# Designing an antibody Fv against an Lrp/AsnC family transcriptional regulator

The target, from a Desulfobacteraceae bacterium (possibly one domain of the protein; its residues carry no prefix): MKEPQNLEEIDRKILDIISHYGNLEFMELWDEIGEDDTLKEHIMTKEEALRRFEFLEAQGFVKSVTDDEGITLWALKK

The starting Fv (heavy chain H: and light chain L:, each numbered sequentially): VH: QVQLQQSGAELVRPGTSVKVSCKASGYTLIYSPDEWIKQRPGQGLEWIGVINIHNSIINYNEKFRVKATLTADKSSSTAYMQLSSLTSDDSAVYFCARLYFFYWGQGTLVTVSA VL: DIVMTQAAPSVPVTPGESVSISCRSSKSVQNSNGKNFLFWFLQRPGQSPQVLIYRASRRDSGVPDRFSGSGSGTAFTLRISRVEAEDVGVYYCMQSLKRPYTFGSGTRLEIK

Computed backbone of the complex, before any changes:
């Protein structure tokens, strides 16, 4: 029996950023993570941030889409 | 730690082709585009193009559109660049880069010699 | 294509002193949100390029604060204070606003 995955406070804050700004590329989201007092102390590397985005996508909270120029944007998934 | 491992040095003859690989290890960066950069000896850097490993969308610098072919294997997090119809102008170190240029492979020396 | 110009091919410096390296772009590298898509890389001898500065002025993790980036629009400066022997190498600027991404020709830092 698998235990359910619970969102951590940092994951909820990431979702709040994505919700507020809409479709953003990773480096724009990284800039916003670095401005959040809580996230900047908990997410120290770009790899960790991407890992969190991949986790949230796997759980169905976000999606990554690629625009016509090949730029990957992150957005909430309803 | 994330590391980008490129395939080894190549010594090849004019008119042939070569394929360089770039594999990410330590963490899979599927959503991070793979960029390719050329550096001729004692020269600056030229952007060749980019492949999105997740969906294989590619953008080339027009200068390299005929010379280079980018491909990827999503399951192994490996990107490839094939250089065709090799000439001495193609002798260079070729780098891959990921995570928006924050991680670089060690470079692959290609020497085209008669 | 956006042309990136580094007018100085080399800059000599005495250890412990400061140096500035200039980079100009033929067009603005600023996006609609006011962010400058400008990197500074250092390539030490025999090594791959490494990011020092991104977004024109932000240091990458682990980069000493004696490295700083500034500039706006089409003119950018990398300043290195208290230069050390390990700072030897070639410094490149690169714009990532518009493909094809383009590099400056590089500026070699030389210790006297």
């Amino acid at each position: 029996m698998k235990e359910p995955q619970n969102l951590e406070e940092i994951d909820r804050k990431i979702l709040d950023i994505i919700s507020h700004y809409g479709n953003l590329e990773f480096m724009e989201l990284w800039d916003e993570i670095g401005e959040d007092d809580t996230l900047k102390e908990h997410i120290m590397t770009k790899e960790e941030a991407l890992r969190r985005f991949e986790f949230l996508e796997a759980q169905g909270f976000v999606k990554s889409v690629t625009d016509d120029e090949g730029i990957t944007l992150w957005a909430l998934k309803k | 730690q994330v590391q980008l491992q490129q395939s080894g040095a190549e010594l090849v003859r004019p008119g042939t082709s070569v394929k360089v690989s770039c594999k990410a290890s330590g963490y899979t960066l599927i959503y991070s585009p793979d960029e390719w950069i050329k550096q001729r000896p004692g020269q600056g850097l030229e952007w060749i193009g980019v492949i999105n490993i997740h969906n294989s969308i590619i953008n080339y610098n027009e200068k390299f559109r005929v010379k280079a072919t980018l491909t990827a294997d999503k399951s192994s997090s490996t990107a490839y660049m094939q250089l065709s119809s090799l000439t001495s102008d193609d002798s260079a170190v070729y780098f891959c880069a990921r995570l928006y240029f924050f991680y670089w492979g060690q470079g692959t020396l290609v020497t085209v010699s008669a | 294509d956006i042309v990136m110009t580094q007018a100085a091919p080399s800059v000599p410096v005495t250890p412990g002193e400061s140096v500035s390296i200039s980079c100009r772009s033929s067009k603005s590298v600023q996006n609609s949100n006011g962010k400058n898509f400008l990197f500074w890389f250092l390539q030490r001898p025999g090594q791959s390029p490494q990011v020092l500065i991104y977004r024109a002025s932000r240091r990458d993790s682990g980069v000493p604060d004696r490295f700083s980036g500034s500039g706006s629009g089409t003119a950018f400066t990398l300043r290195i204070s208290r230069v050390e022997a390990e700072d030897v190498g070639v410094y490149y600027c690169m714009q990532s606003l518009k493909r094809p991404y383009t590099f400056g020709s590089g500026t070699r830092l030389e210790i006297k």

Every structure and outcome here comes from computational prediction, and nothing has been measured in an assay.

## Heavy-chain contacts with the target's helices

If we put leucine in place of H:Tyr27, should we expect tighter binding? No, expect no meaningful change. This CDR-H1 tyrosine rests against Arg51 and hydrogen-bonds to Glu54. Leucine cannot make that bond, but it keeps Arg51 and adds Glu47, so the bond appears dispensable.

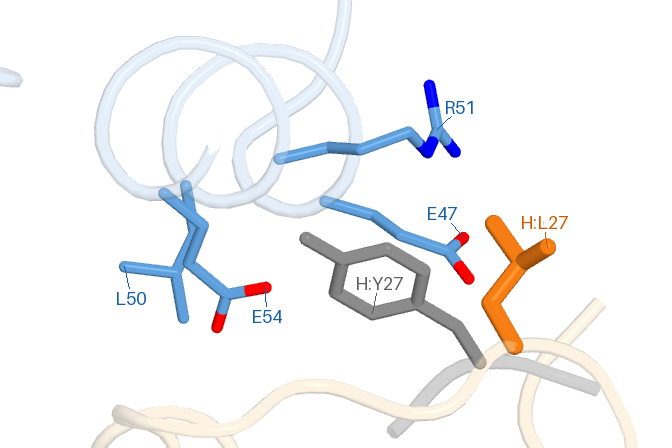
Leucine (orange) in place of H:Tyr27 (gray), with target residues Glu47, Leu50, Arg51 and Glu54 in blue. These views use one predicted model apiece and draw its polar contacts as dashes; the text follows the consensus of the predictions, so the two can differ.

How should a variant with leucine in place of H:Tyr31 and tyrosine in place of H:Leu99 rank against the parent sequence? Far below it in predicted binding. H:Tyr31 contacts Glu54, Glu57, Ser64 and Trp74, while H:Leu99 in CDR-H3 nestles against Phe26, Lys46 and Leu50. The variant cannot be placed reliably on the target, and either change could be responsible.

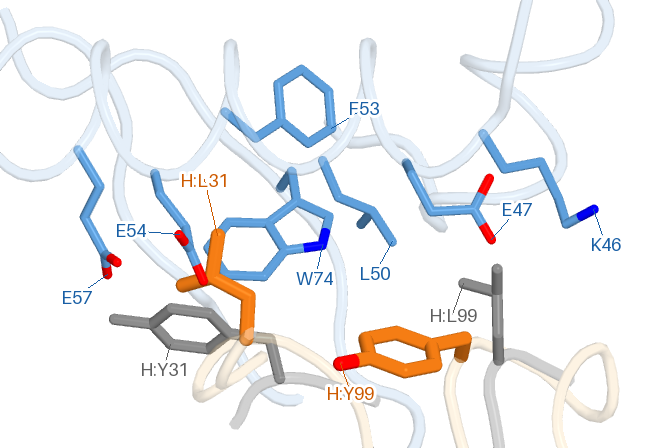
Leucine in place of H:Tyr31 and tyrosine in place of H:Leu99, with Lys46, Leu50, Glu54, Glu57 and Trp74.

## The loops facing Leu50 to Thr72

How do lysine in place of H:His54 and proline in place of L:Arg99 stack up? They come out ahead in predicted binding, and this variant becomes the parent sequence. In CDR-H2, histidine has no lasting contact, whereas lysine forms a salt bridge with Glu57. In CDR-L3, proline trades a hydrogen bond to the Glu69 backbone for packing against Glu69 and Ile71. Either change, or both, could help.

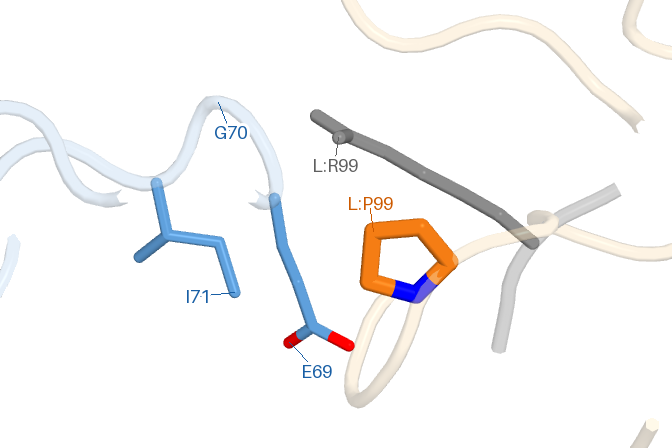
Proline in place of L:Arg99, with Glu69, Gly70 and Ile71.

With serine in place of H:Asn55, should we expect an improvement? No, predicted binding stays about the same. Asparagine hydrogen-bonds to Thr66, which the shorter serine only grazes. Neighboring H:Asn52 also bonds to Thr66 in the parent sequence, which may cushion the loss.

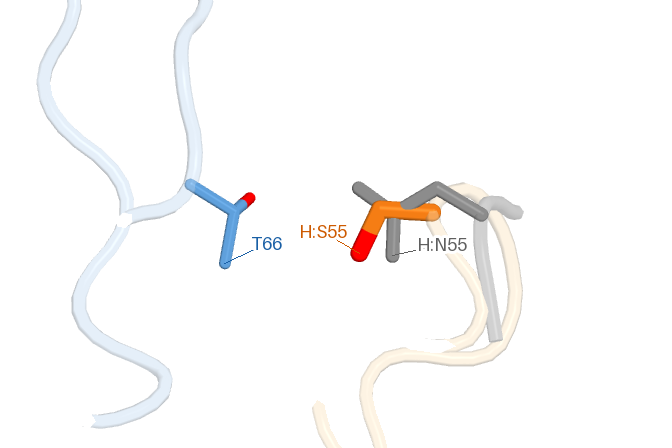
Serine in place of H:Asn55, with Thr66.

Where should aspartate in place of L:Ser96 rank? Below the parent sequence in predicted binding. Neither residue keeps in touch with the target, so direct contacts do not explain this. However, L:Asn33 loses Tyr21 and Glu28, and L:Lys35 loses its packing with Glu28, hinting that the new charge unsettles CDR-L1.

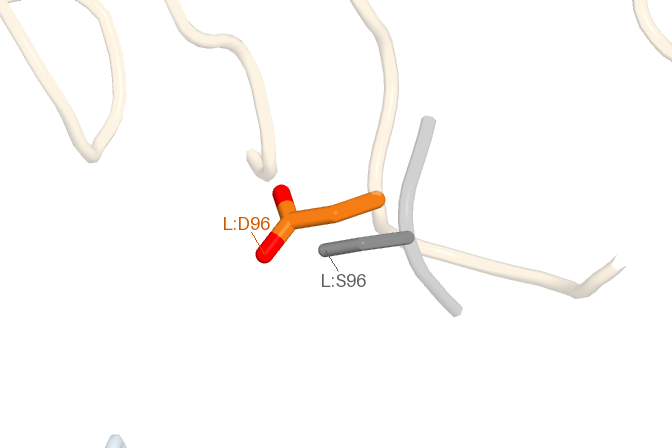
Aspartate in place of L:Ser96, with no target residue near enough to draw.

How does proline in place of H:Ser32 compare? It is predicted to bind better and is carried forward. Serine only brushes Leu50, while proline's nonpolar ring sits against it. H:Ile30 also gains Glu47 and Leu50, and the H:Thr28 backbone bonds to Arg51, although H:Tyr31 leaves Glu54. Proline may hold CDR-H1 in a shape that suits this helix.

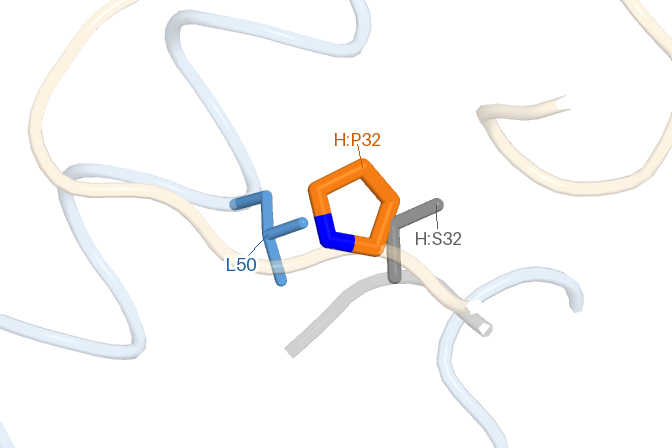
Proline in place of H:Ser32, with Leu50.

If we restore arginine in place of L:Pro99, should binding improve? No, expect a decline. Arginine bonds to the backbones of Glu69 and Gly70 but gives up proline's contact with Ile71, and the distant bond from H:Thr28 to Arg51 disappears. This reversal shows that proline contributes in its own right, perhaps by shaping CDR-L3.

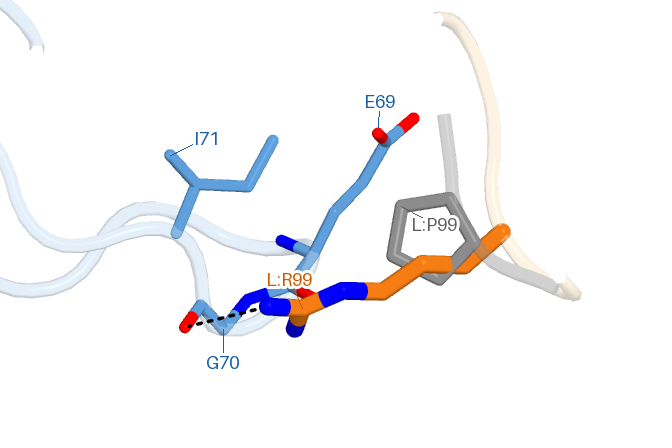
Arginine in place of L:Pro99, with Glu69, Gly70 and Ile71.

## The target surface from Tyr21 to Glu35

How should threonine in place of H:Ile53, together with arginine in place of L:Asn33, be ranked? Below the parent sequence in predicted binding. Neither residue at H:53 holds a target contact. In CDR-L1, asparagine touches Tyr21 and hydrogen-bonds to Glu28. Arginine makes a salt bridge with Glu28 but loses Tyr21, and L:Lys35 no longer lies against Glu28. The two changes cannot be separated here.

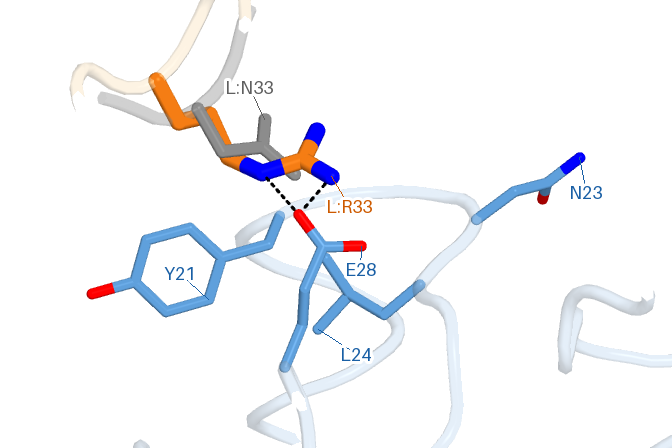
Arginine in place of L:Asn33, with Tyr21, Asn23, Leu24 and Glu28.

How does arginine in place of L:Asn33 fare alongside asparagine in place of L:Arg58? This pair is predicted to fall behind. The new arginine touches Leu24 and pairs with Glu28 and Glu32, while L:Lys35 loses both glutamates, so the two cations may be competing. In CDR-L2, the short, neutral asparagine forfeits the salt bridges of L:Arg58 to Asp31 and Glu35.

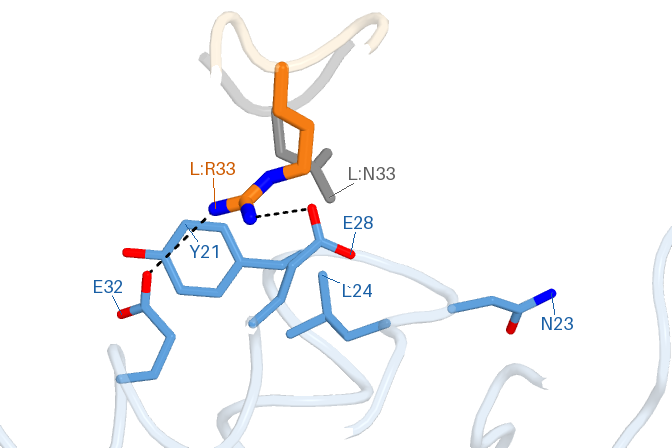
Arginine in place of L:Asn33, with Tyr21, Leu24, Glu28 and Glu32.

With arginine in place of both L:Asn33 and L:Pro99, should we expect a gain? No, expect a large decline. L:Arg33 pairs with Glu28 and bonds to the backbones of Tyr21 and Asn23, but L:Lys35 again loses its packing with Glu28. L:Arg99 contacts Gly70 and Ile71 but leaves Glu69. The drop exceeds that for L:Arg99 alone, suggesting that L:Arg33 adds a cost despite its new bonds.

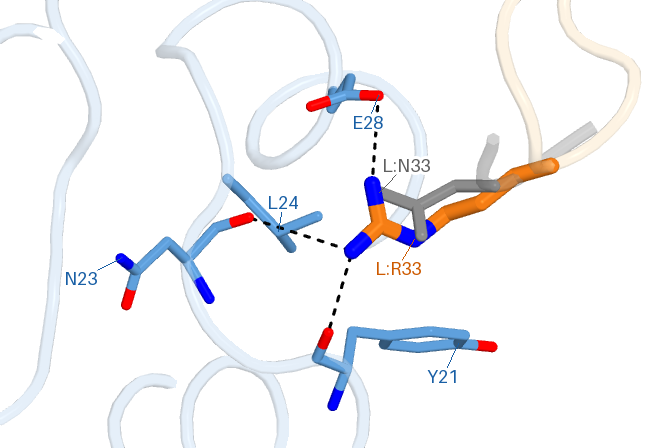
Arginine in place of L:Asn33, with Tyr21, Asn23, Leu24 and Glu28.

Where should histidine in place of H:Tyr100 rank? Far below the parent sequence in predicted binding. This CDR-H3 tyrosine covers Phe26 and Met27, and histidine keeps only Met27. Several polar contacts from CDR-H1 and CDR-H2 also vanish. A smaller, more polar ring probably suits this hydrophobic patch poorly.

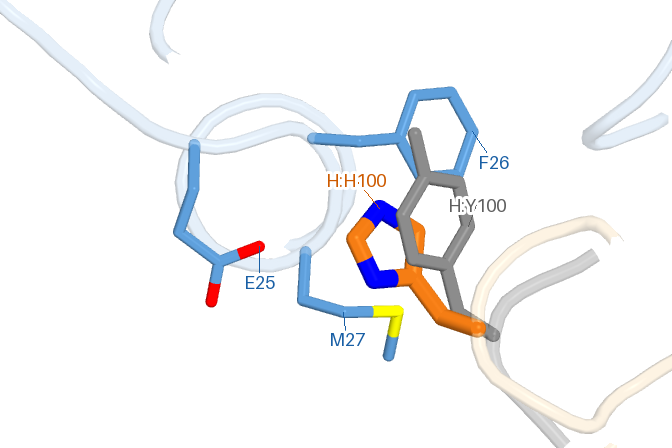
Histidine in place of H:Tyr100, with Glu25, Phe26 and Met27.

How do glutamine in place of H:Pro33 and asparagine in place of L:Arg58 stack up? They trail in predicted binding. Unlike proline, glutamine reaches the target, bonding to Thr72 and the Gly70 backbone. Asparagine again loses Asp31 and Glu35, and the Fv shifts, rearranging its CDR-H1 contacts. Both variants lacking L:Arg58 decline, which hints at its value, though each carries a second change.

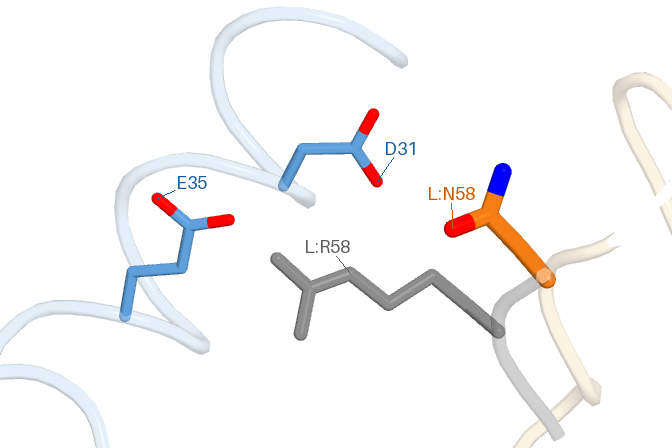
Asparagine in place of L:Arg58, with Asp31 and Glu35.

If we introduce histidine in place of L:Phe37, should the binder improve? No, expect weaker binding. This CDR-L1 phenylalanine lies against Glu25 and Glu28, whereas histidine reaches only Glu28. Even beside acidic residues, a broad nonpolar ring seems useful, perhaps because it covers their carbon stems.

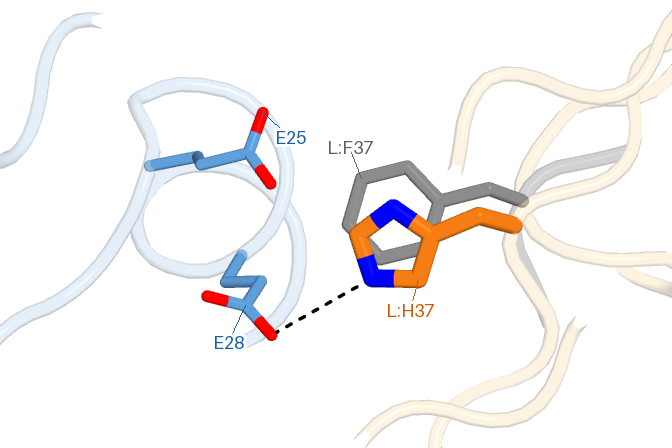
Histidine in place of L:Phe37, with Glu25 and Glu28.

How should arginine in place of L:Lys35 be ranked? Above the parent sequence in predicted binding, so it is kept. Lysine forms salt bridges with Asp31 and Glu32. Arginine retains both, adds one with Glu28 and leans against Asp31. Its broad guanidinium group probably spans this acidic cluster better than lysine's single amine.

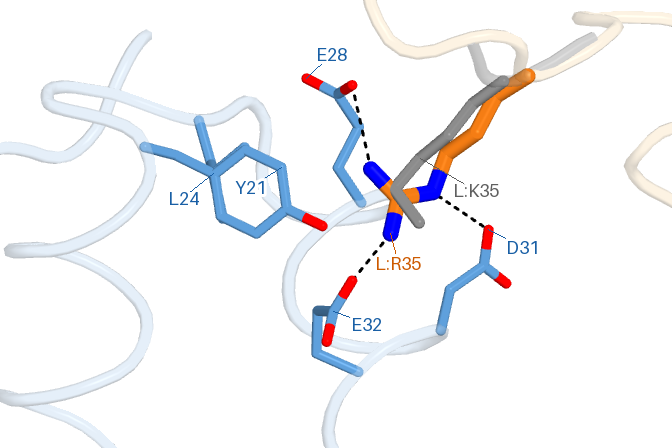
Arginine in place of L:Lys35, with Glu28, Asp31 and Glu32.

## The CDR3 loops and their neighbors

How does arginine in place of L:Pro99 compare now that L:Arg35 is present? It is predicted to fall far behind. Arginine touches Gly70 and Ile71 but loses Glu69, and heavy-chain hydrogen bonds to Arg51, Ser64 and Thr66 break. Since Ile71 stays in contact, proline's advantage more likely lies in how it seats the whole Fv.

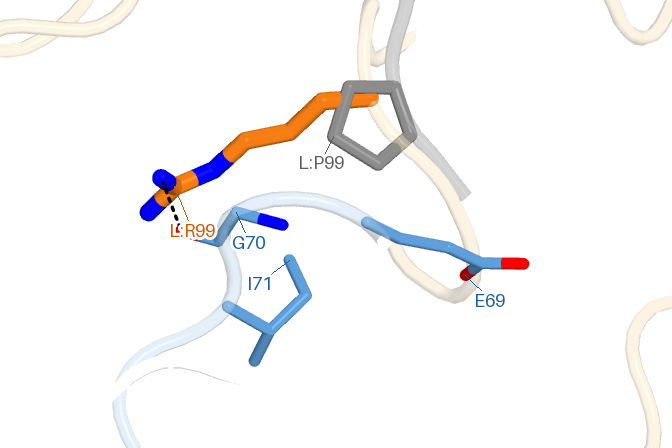
Arginine in place of L:Pro99, with Glu69, Gly70 and Ile71.

With histidine in place of H:Tyr100 and arginine in place of L:Asn33, should we expect improvement? No, expect much weaker binding. Arginine pairs with Glu28 but loses Tyr21. Histidine touches both Phe26 and Met27 this time, yet H:Thr28 loses its bond to Arg51 and H:Lys54 its salt bridge with Glu54. The blame cannot be divided, but merely reaching the hydrophobic patch seems insufficient.

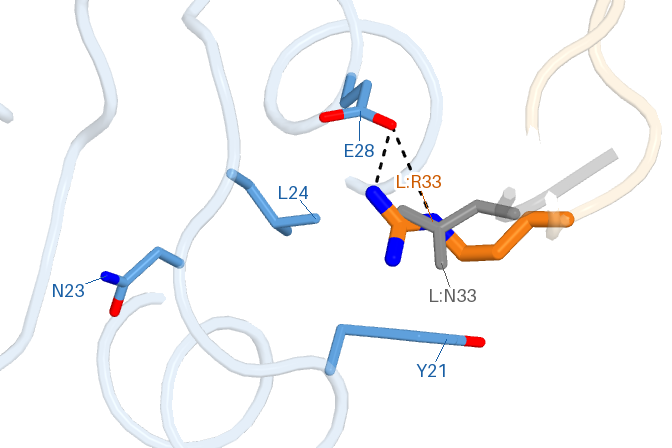
Arginine in place of L:Asn33, with Tyr21, Asn23, Leu24 and Glu28.

Where should glutamate in place of L:Lys98 rank? Level with the parent sequence in predicted binding, so lysine stays. The salt bridge from CDR-L3 to Glu69 disappears, and glutamate finds no lasting partner. Tolerance of a charge reversal suggests that this bridge contributes little.

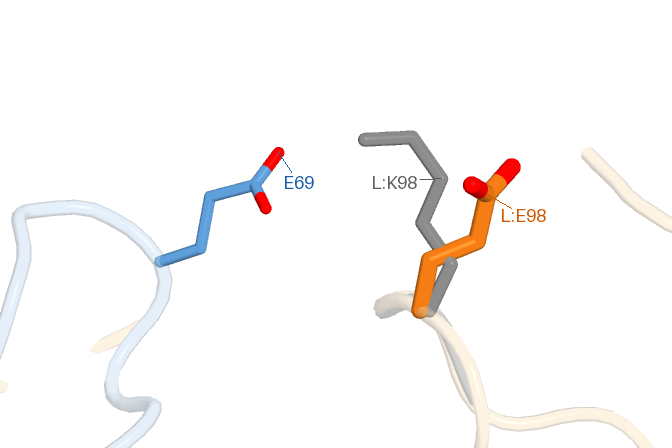
Glutamate in place of L:Lys98, with Glu69.

## What this target wants from a binder

The best design carries H:Pro32, H:Lys54, L:Arg35 and L:Pro99, and is predicted to bind far better than the starting Fv, with a confidently modelled interface: VH: QVQLQQSGAELVRPGTSVKVSCKASGYTLIYPPDEWIKQRPGQGLEWIGVINIKNSIINYNEKFRVKATLTADKSSSTAYMQLSSLTSDDSAVYFCARLYFFYWGQGTLVTVSA VL: DIVMTQAAPSVPVTPGESVSISCRSSKSVQNSNGRNFLFWFLQRPGQSPQVLIYRASRRDSGVPDRFSGSGSGTAFTLRISRVEAEDVGVYYCMQSLKPPYTFGSGTRLEIK

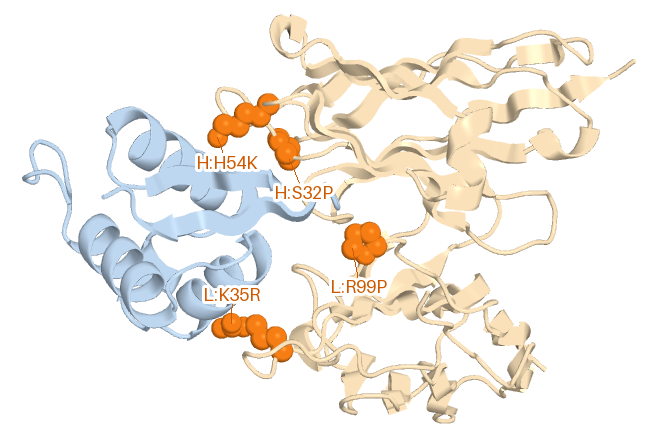
The final complex, with the target pale blue, the binder pale orange and the changed side chains as orange spheres.

The predictions favor well-placed positive charge against the target's acidic helices, most clearly arginine at L:35 for Glu28, Asp31 and Glu32. L:Arg55 and L:Arg58 extend this network to Asp31 and Glu35, and H:Lys54 pairs with Glu54 and Glu57, though none of these three is tested alone.

They also favor large aromatic rings at H:100, over Phe26 and Met27, and at L:37, against Glu25 and Glu28. Proline is preferred at H:32 beside Leu50 and at L:99 beside Glu69 and Ile71. H:27, H:55 and L:98 tolerate the changes tried.

The predictions argue against histidine at either aromatic site, aspartate at L:96, arginine at L:99, and changing H:Tyr31 and H:Leu99 together to leucine and tyrosine. Neutral asparagine looks safer than arginine at L:33, where a new salt bridge to Glu28 accompanies weaker predicted binding in every combination tried.